A lysine in a loop of the target, a putative esterase from Bacillota, sits where both chains of an antibody Fv meet it. In the starting design, the heavy chain (HC) surrounds its side chain while the light chain (LC) hydrogen bonds to its backbone.

Target sequence: MNINPYQHHAKYYETDQMGIIHHSNYIRWFEEARIDFMNQIGLTYKTMEEEGIISPVLEINCKYLKMMYFDDIATIKLKISSYTGVRFTFEYEIYNQNKQLCTIGSSSHCFMNRKNRPISLKKLKPEFDELFKKLLAK

Starting Fv: VH: QVQLQESGPGLVKPSQTLSLTCSFSGFSLSTPFIDAGWIRQPSGKGLEWLAYIDWNGRKLYNPSLKSRLTISKDTSKNQVSLKITSVTAADTAVYFCARFRNFYYDYWGQGTLVTVSS VL: DIQMTQSTSSLSASVGDRVTITCRASQRLFKQVAWYQQKPGKAVKLLIYYADELQSGVPSRFSGSGSGTDYTLTISSLQQEDFATYFCQQYAPLPYTFGQGTKLEIK

This is the structural model for those sequences.
Amino acid sequence: MNINPYQHHAKYYETDQMGIIHHSNYIRWFEEARIDFMNQIGLTYKTMEEEGIISPVLEINCKYLKMMYFDDIATIKLKISSYTGVRFTFEYEIYNQNKQLCTIGSSSHCFMNRKNRPISLKKLKPEFDELFKKLLAK
Amino acid sequence: QVQLQESGPGLVKPSQTLSLTCSFSGFSLSTPFIDAGWIRQPSGKGLEWLAYIDWNGRKLYNPSLKSRLTISKDTSKNQVSLKITSVTAADTAVYFCARFRNFYYDYWGQGTLVTVSS
Amino acid sequence: DIQMTQSTSSLSASVGDRVTITCRASQRLFKQVAWYQQKPGKAVKLLIYYADELQSGVPSRFSGSGSGTDYTLTISSLQQEDFATYFCQQYAPLPYTFGQGTKLEIK
Repeated sequence: MNINPYQHHAKYYETDQMGIIHHSNYIRWFEEARIDFMNQIGLTYKTMEEEGIISPVLEINCKYLKMMYFDDIATIKLKISSYTGVRFTFEYEIYNQNKQLCTIGSSSHCFMNRKNRPISLKKLKPEFDELFKKLLAK
Repeated sequence: QVQLQESGPGLVKPSQTLSLTCSFSGFSLSTPFIDAGWIRQPSGKGLEWLAYIDWNGRKLYNPSLKSRLTISKDTSKNQVSLKITSVTAADTAVYFCARFRNFYYDYWGQGTLVTVSS
Repeated sequence: DIQMTQSTSSLSASVGDRVTITCRASQRLFKQVAWYQQKPGKAVKLLIYYADELQSGVPSRFSGSGSGTDYTLTISSLQQEDFATYFCQQYAPLPYTFGQGTKLEIK
């Protein structure tokens, strides 16, 4: 399965007074990249909703290595770095249009039903469990 | 299967312009997130990155050489070219083209030797 | 510019040996390091990216590790076909820079 990175064109309203992309927007860019990744693997929000699965964010880490600016083109790579059947972690890298690494980060997630009870994919949704295991083995 | 082939003049006189072409097969240079670049290796020395062109045609150059370098892409011919102006003996090297995917070089050509000599 | 230093320029080993090649960056990286194999007369081959990820089609005897400034390539059981020059590369900031290479000679 070939997974493409996500591209975000940095917007003027995302900048602070100094013309630098405000640090909070990188977390939103991570979310955009997660949604794009899940769409590419066929695990869309519609699919998860139909199966009664939600996946809240438990923790996000973001390290800012190089400033980004209005009109920059951010290329966001992510991968699954851990998966236990109940929890999983994404790792992120953001590069600018000059192919320079600007941001790294991570987020941790779990699977829950709509009653906010943790679920394990291994027994309940073995096809999703197999998909995450395949993605991690890469 | 992915293949890259460099083509160059072999011998170039000092002060002339060195022109190189890389022909790609097994994929299209218009494929999103698949880019190309040039690297050189002088005899007995390390590798030096020269230039990069992305799938959108954006060009990046090694700052130490940027005034002498021109990279270009012809997607209809599936080729990438490099020109180096005002060459000297210091430009004698094996020149490689390479495919850049996910920010590292996953396929390289075999290289072409260019000698700058009177 | 980030300098990538491979302190060992050549190294001799026997088939079956465990071989470790090191690479040091002049400033901290975040695992944006790749390893390449160069054989005489052949195209350069990518082995490892992101410091420790094995490229598809590369034998599992190759592995990478490291963080910060110190990165290593390991060959767990050296084979005859592993005679080559190995070099690291950083791909975090431009210009991308390469180590000087370590030539592996098989006794």

That lysine is K99. Antibody residues carry an HC or LC prefix, target residues have none, and numbering runs sequentially along each chain. All structures and binding outcomes here are computed predictions, not measurements. Each variant is made from and compared with the reference, the best design so far.

Problem: How would HC F33→G, in CDR-H1, change the binder's engagement with the target?

Solution: It greatly weakens predicted engagement. The phenylalanine ring rests against N4, P5 and Q7 near the target's N terminus. Glycine has no side chain to cover that patch, which probably explains why the variant cannot be placed reliably.

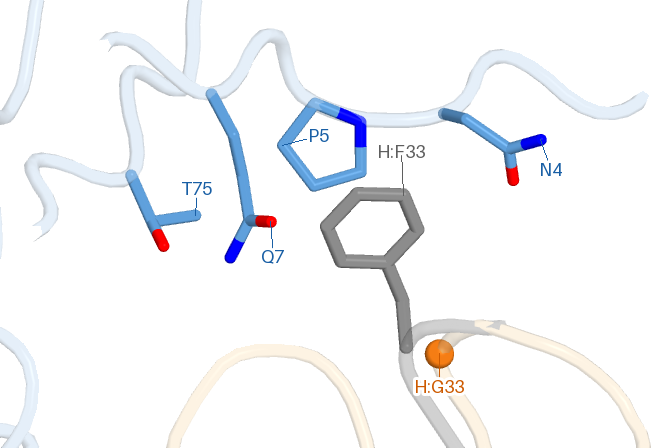
HC F33→G overlaid on the reference pose, with the old side chain in gray, the new residue in orange and target N4, P5, Q7 and T75 in blue. Dashes in these pictures mark polar contacts in a single prediction; some don't hold up in repeat predictions, and the text doesn't count them.

Problem: Could LC Y96→A, in CDR-L3, give the binder a tighter hold?

Solution: No, a much looser hold is predicted. The tyrosine hydrogen bonds to the backbone of K99, whereas the alanine variant has no dependable pose. Alanine lacks both the hydroxyl and the ring that positions it, and either loss could matter.

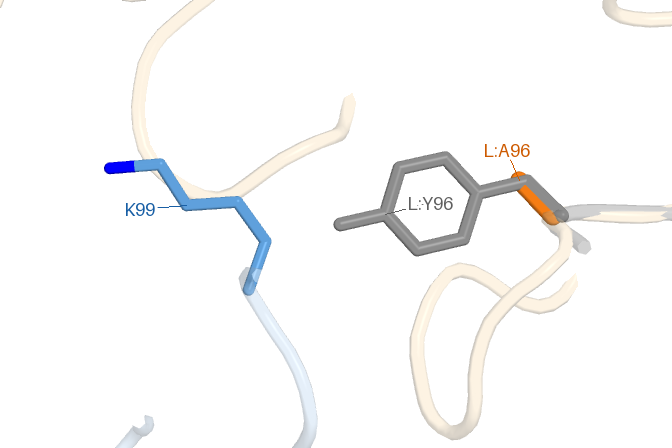
LC Y96→A overlaid on the reference pose beside target K99.

Problem: Is HC R58→H, in CDR-H2, enhancing, neutral or detrimental for affinity?

Solution: Detrimental, by prediction. Arginine lies against Q97 and hydrogen bonds to its backbone and to N98. Histidine can also form hydrogen bonds but may be too short to reach this loop, although the variant's placement is too uncertain to tell.

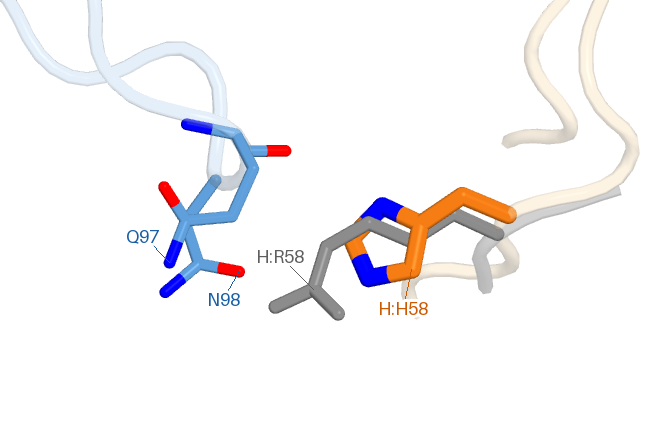
HC R58→H with target Q97 and N98.

Problem: Is the variant carrying LC A92→L, in CDR-L3, predicted to bind less well than the reference?

Solution: Yes, far weaker binding is predicted. The alanine makes a backbone-to-backbone hydrogen bond with L101, which requires the main chains to approach closely. No convincing complex emerges with leucine, suggesting that its bulk obstructs that approach.

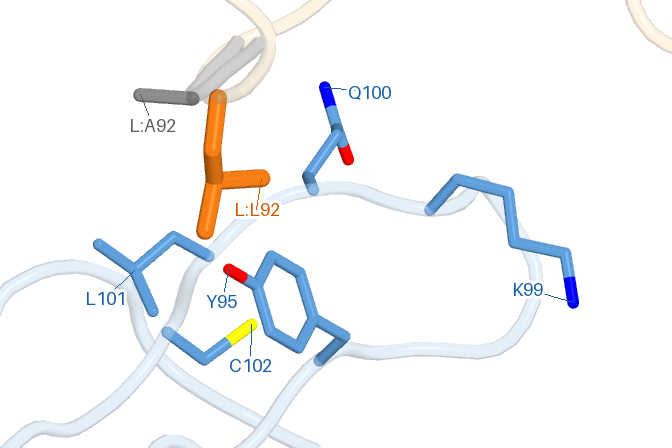
LC A92→L overlaid on the reference pose among target Y95, K99, Q100, L101 and C102.

Problem: By your estimate, does HC R58→Y improve, impair or maintain binding?

Solution: It likely impairs binding, the model says. Arginine's bonds to Q97 and N98 give way to an ill-defined arrangement. Tyrosine reaches farther than histidine, yet both fall behind, so this loop may prefer arginine's flexibility and hydrogen-donating tip to a rigid ring.

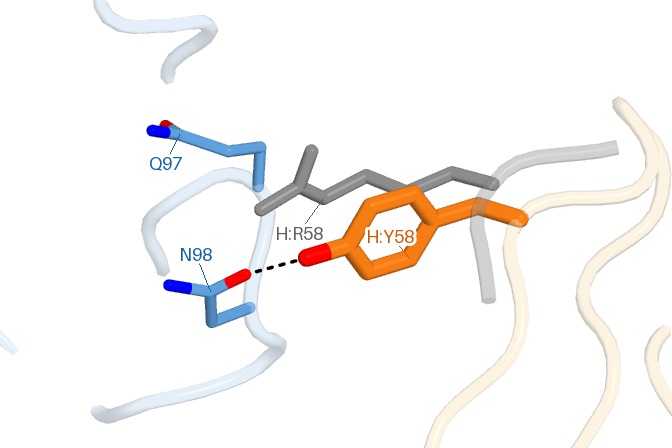
HC R58→Y with target Q97 and N98.

Problem: Does HC F103→D, in CDR-H3, outperform the reference at binding?

Solution: No, it is predicted to underperform badly. Phenylalanine nestles among T75, K77, Y95 and K99, while aspartate yields no trustworthy pose. An acid might seem suited to lysines, but their stems are hydrocarbon, and burying a charge among them is probably costly.

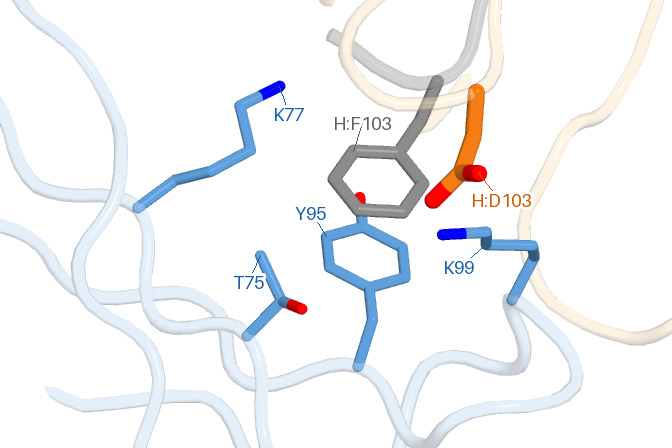
HC F103→D overlaid on the reference pose with target T75, K77, Y95 and K99.

Problem: How would LC F30→Y, in CDR-L1, change engagement?

Solution: It greatly strengthens predicted engagement, and the variant becomes the reference. Tyrosine keeps phenylalanine's contacts with L65 and I104 and also touches K63 and L101. A ring with a polar tip plausibly suits a hydrophobic patch bordered by lysine.

Elsewhere, LC Y50 gains a hydrogen bond to E91 and LC E53 settles against K79, while the bonds from HC R58 to N98 and from LC Y96 to the K99 backbone disappear. Some of the benefit may therefore come from a wider adjustment of the interface.

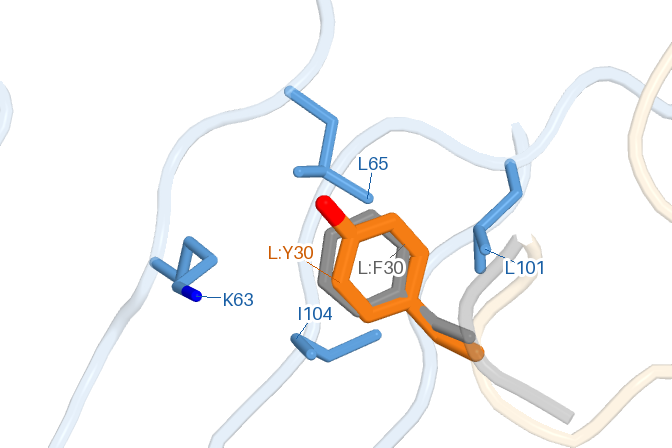
LC F30→Y with target K63, L65, L101 and I104.

Problem: Could LC E53→S, in CDR-L2, tighten the binder's hold?

Solution: Yes, the computed hold is tighter, and the mutation joins LC Y30 in the reference. Glutamate leans on K79 and forms a salt bridge with it, whereas serine hydrogen bonds to the same lysine. These contacts alone do not explain the gain. Perhaps serine costs less to immobilize and strip of water.

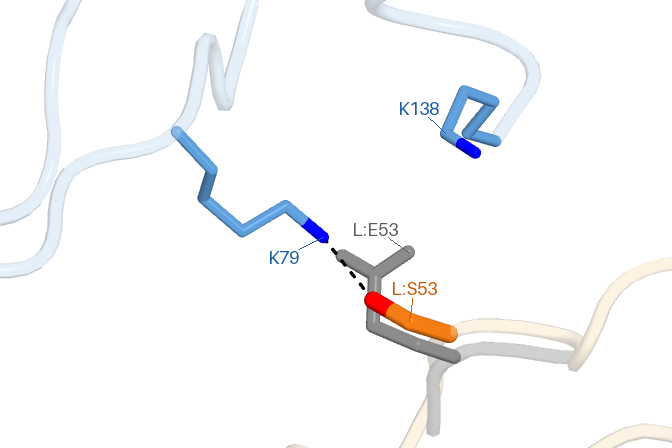
LC E53→S with target K79 and K138.

Problem: How would you classify the effect of HC D35→I, in CDR-H1, on affinity: enhancing, neutral or detrimental?

Solution: Strongly detrimental in the model. Aspartate forms a salt bridge with K99, and the isoleucine variant finds no clear binding position. A likely reason is that a lysine enclosed by the antibody needs a polar neighbor, which a branched hydrocarbon cannot be.

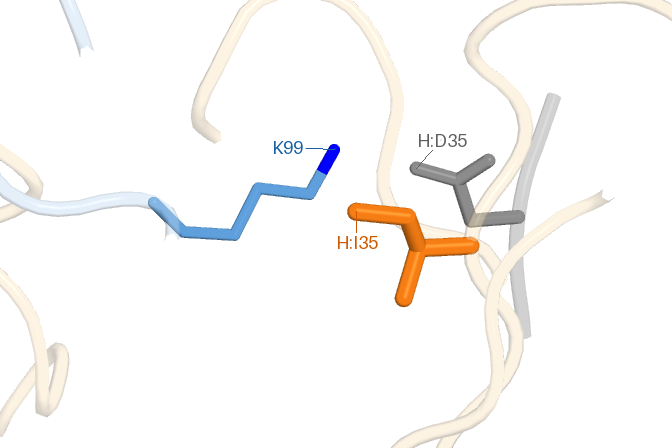
HC D35→I overlaid on the reference pose beside target K99.

Problem: Would one expect LC P93→N, in CDR-L3, to bind less well than the reference?

Solution: No, one would expect better binding, and this mutation is carried forward too. Proline makes no consistent target contact, and asparagine only grazes K66 and Q100. However, LC Y96 regains its hydrogen bond to the K99 backbone. The benefit may be indirect, with the CDR settling more comfortably once proline's constraint is lifted.

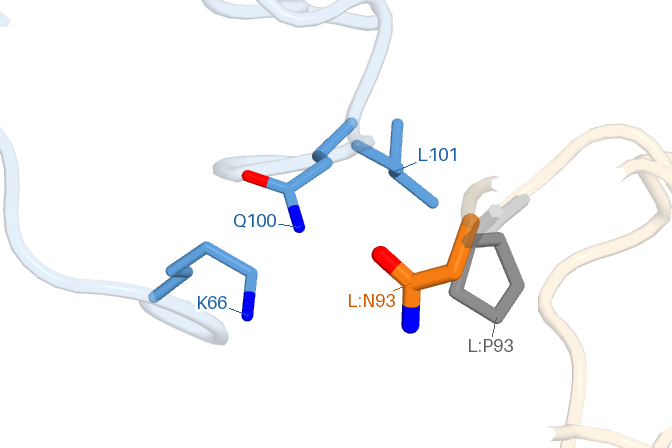
LC P93→N with target K66, Q100 and L101.

Problem: Would you estimate that LC Y50→K, in CDR-L2, improves, impairs or maintains binding?

Solution: It is predicted to impair binding severely. Tyrosine lies across K79 and E93 and hydrogen bonds to E91. Lysine forms salt bridges with E91 and E93 but gives up the packing. Charge pairing apparently cannot replace the ring's broad surface, and nearby K79 may repel the new charge.

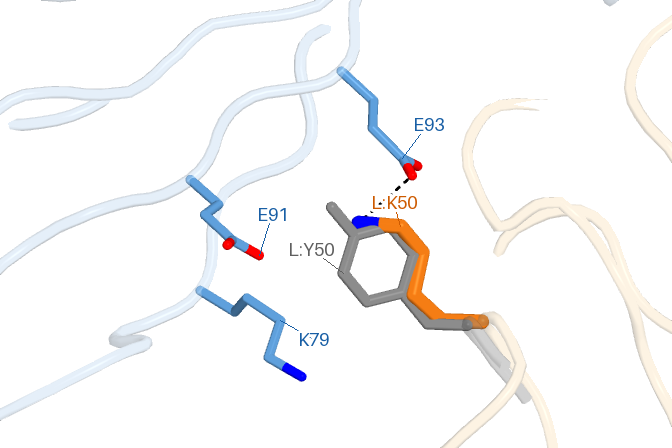
LC Y50→K with target K79, E91 and E93.

Problem: Does the HC F103→V variant outperform the reference?

Solution: No, their predicted binding is alike, so phenylalanine stays. Valine keeps contact with K77 and Y95 but not T75 or K99, and LC Y96 loses its bond to the K99 backbone. Set beside the aspartate result, this suggests that nonpolar character matters more here than size.

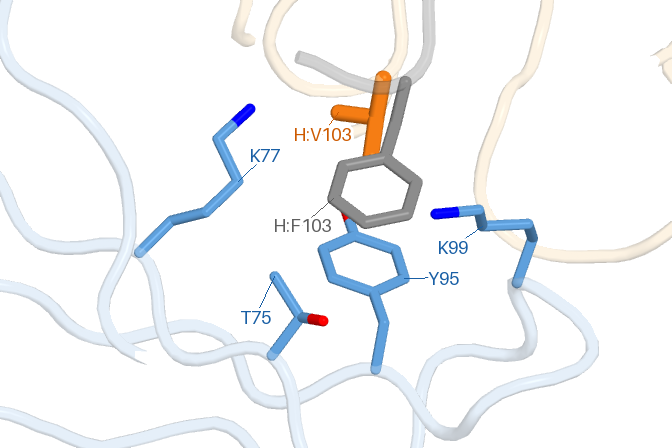
HC F103→V with target T75, K77, Y95 and K99.

Problem: What would HC F103→Y do to engagement with the target?

Solution: It leaves modelled engagement about the same, and the reference stands. Tyrosine meets T75, K77, Y95 and K99 just as phenylalanine does. The ring seems to do the work, with the hydroxyl gaining no evident partner.

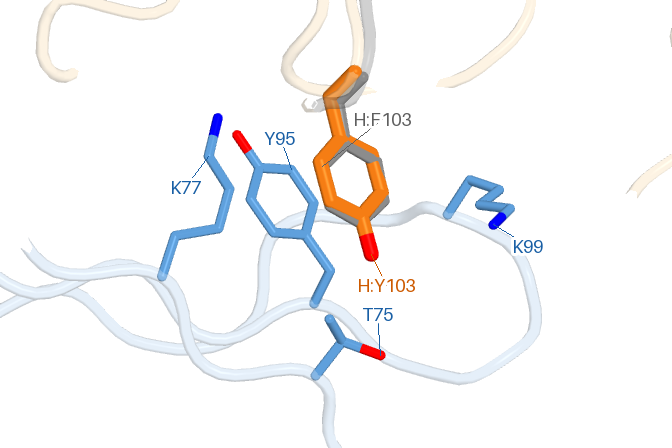
HC F103→Y with target T75, K77, Y95 and K99.

Problem: Could LC A92→W give a tighter hold on the target?

Solution: No, the expected hold is far looser. In the current reference, alanine fits against L101 as well as bonding to its backbone. Tryptophan, like leucine, leaves the complex without a credible arrangement, reinforcing the inference that space here is scarce.

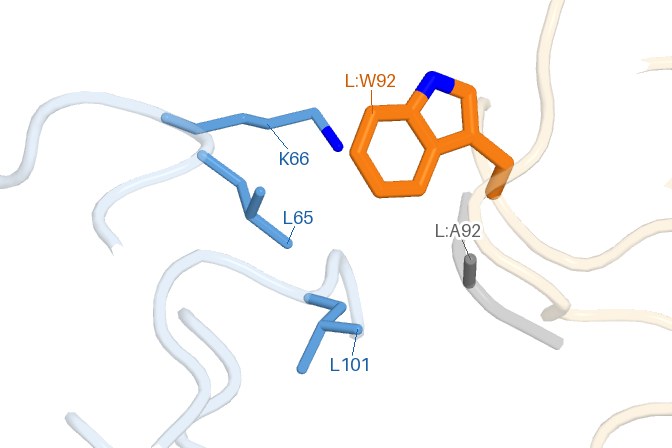
LC A92→W with target L65, K66 and L101.

Problem: Is the effect of HC L60→I, in CDR-H2, on affinity enhancing, neutral or detrimental?

Solution: Roughly neutral, as computed, so leucine is retained. Leucine touches N98 and K99, while isoleucine touches only N98. Moving the side chain's branch seems to cost little, perhaps because other antibody residues still cover K99.

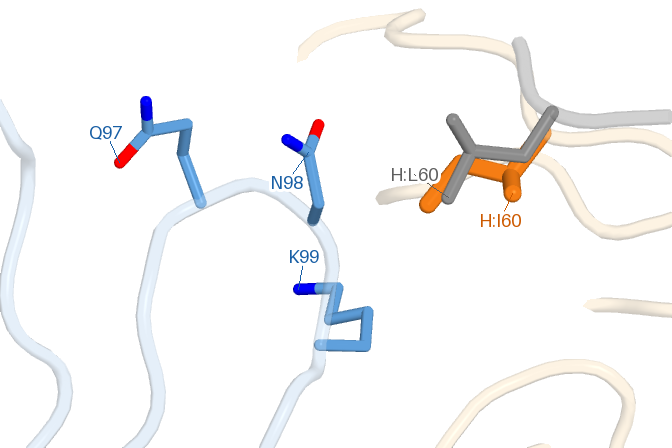
HC L60→I with target Q97, N98 and K99.

The best design overall is LC F30→Y/E53→S/P93→N, with the HC unchanged. It is predicted to bind far better than the start, and its interface is modelled with moderate confidence.

Final Fv: VH: QVQLQESGPGLVKPSQTLSLTCSFSGFSLSTPFIDAGWIRQPSGKGLEWLAYIDWNGRKLYNPSLKSRLTISKDTSKNQVSLKITSVTAADTAVYFCARFRNFYYDYWGQGTLVTVSS VL: DIQMTQSTSSLSASVGDRVTITCRASQRLYKQVAWYQQKPGKAVKLLIYYADSLQSGVPSRFSGSGSGTDYTLTISSLQQEDFATYFCQQYANLPYTFGQGTKLEIK

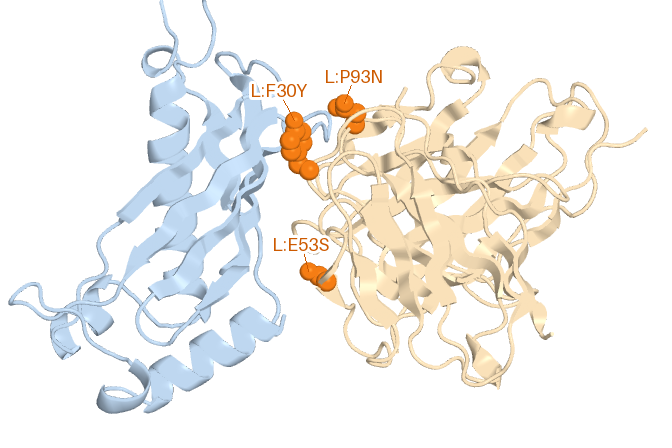
The whole final complex, with the target in pale blue, the binder in pale orange and the side chains of LC F30→Y/E53→S/P93→N as orange spheres.

The predictions favor a binder that wraps the target loop from Q97 to L101. That calls for a long hydrogen bond donor at HC R58, a tyrosine reaching the K99 backbone at LC Y96, and a small side chain at LC A92, followed by asparagine in preference to proline. HC D35 is favored over isoleucine, although its salt bridge to K99 does not appear in the final model. HC L60 tolerates isoleucine.

Around that loop, they favor rings: HC F33 against the target's N-terminal segment, LC Y30 on the L65 and I104 patch, and LC Y50 across the charged strand residues. HC F103 needs a nonpolar surface, which valine or tyrosine supplies about as well, and the small, polar LC S53 is preferred to glutamate opposite K79.

The models argue against bulk at LC A92, rings at HC R58, an acid at HC F103, and removing the rings of HC F33, LC Y50 or LC Y96. They also caution against choosing a mutation for its salt bridges alone, since at both LC Y50 and LC S53 the uncharged residue gives the better predicted binding.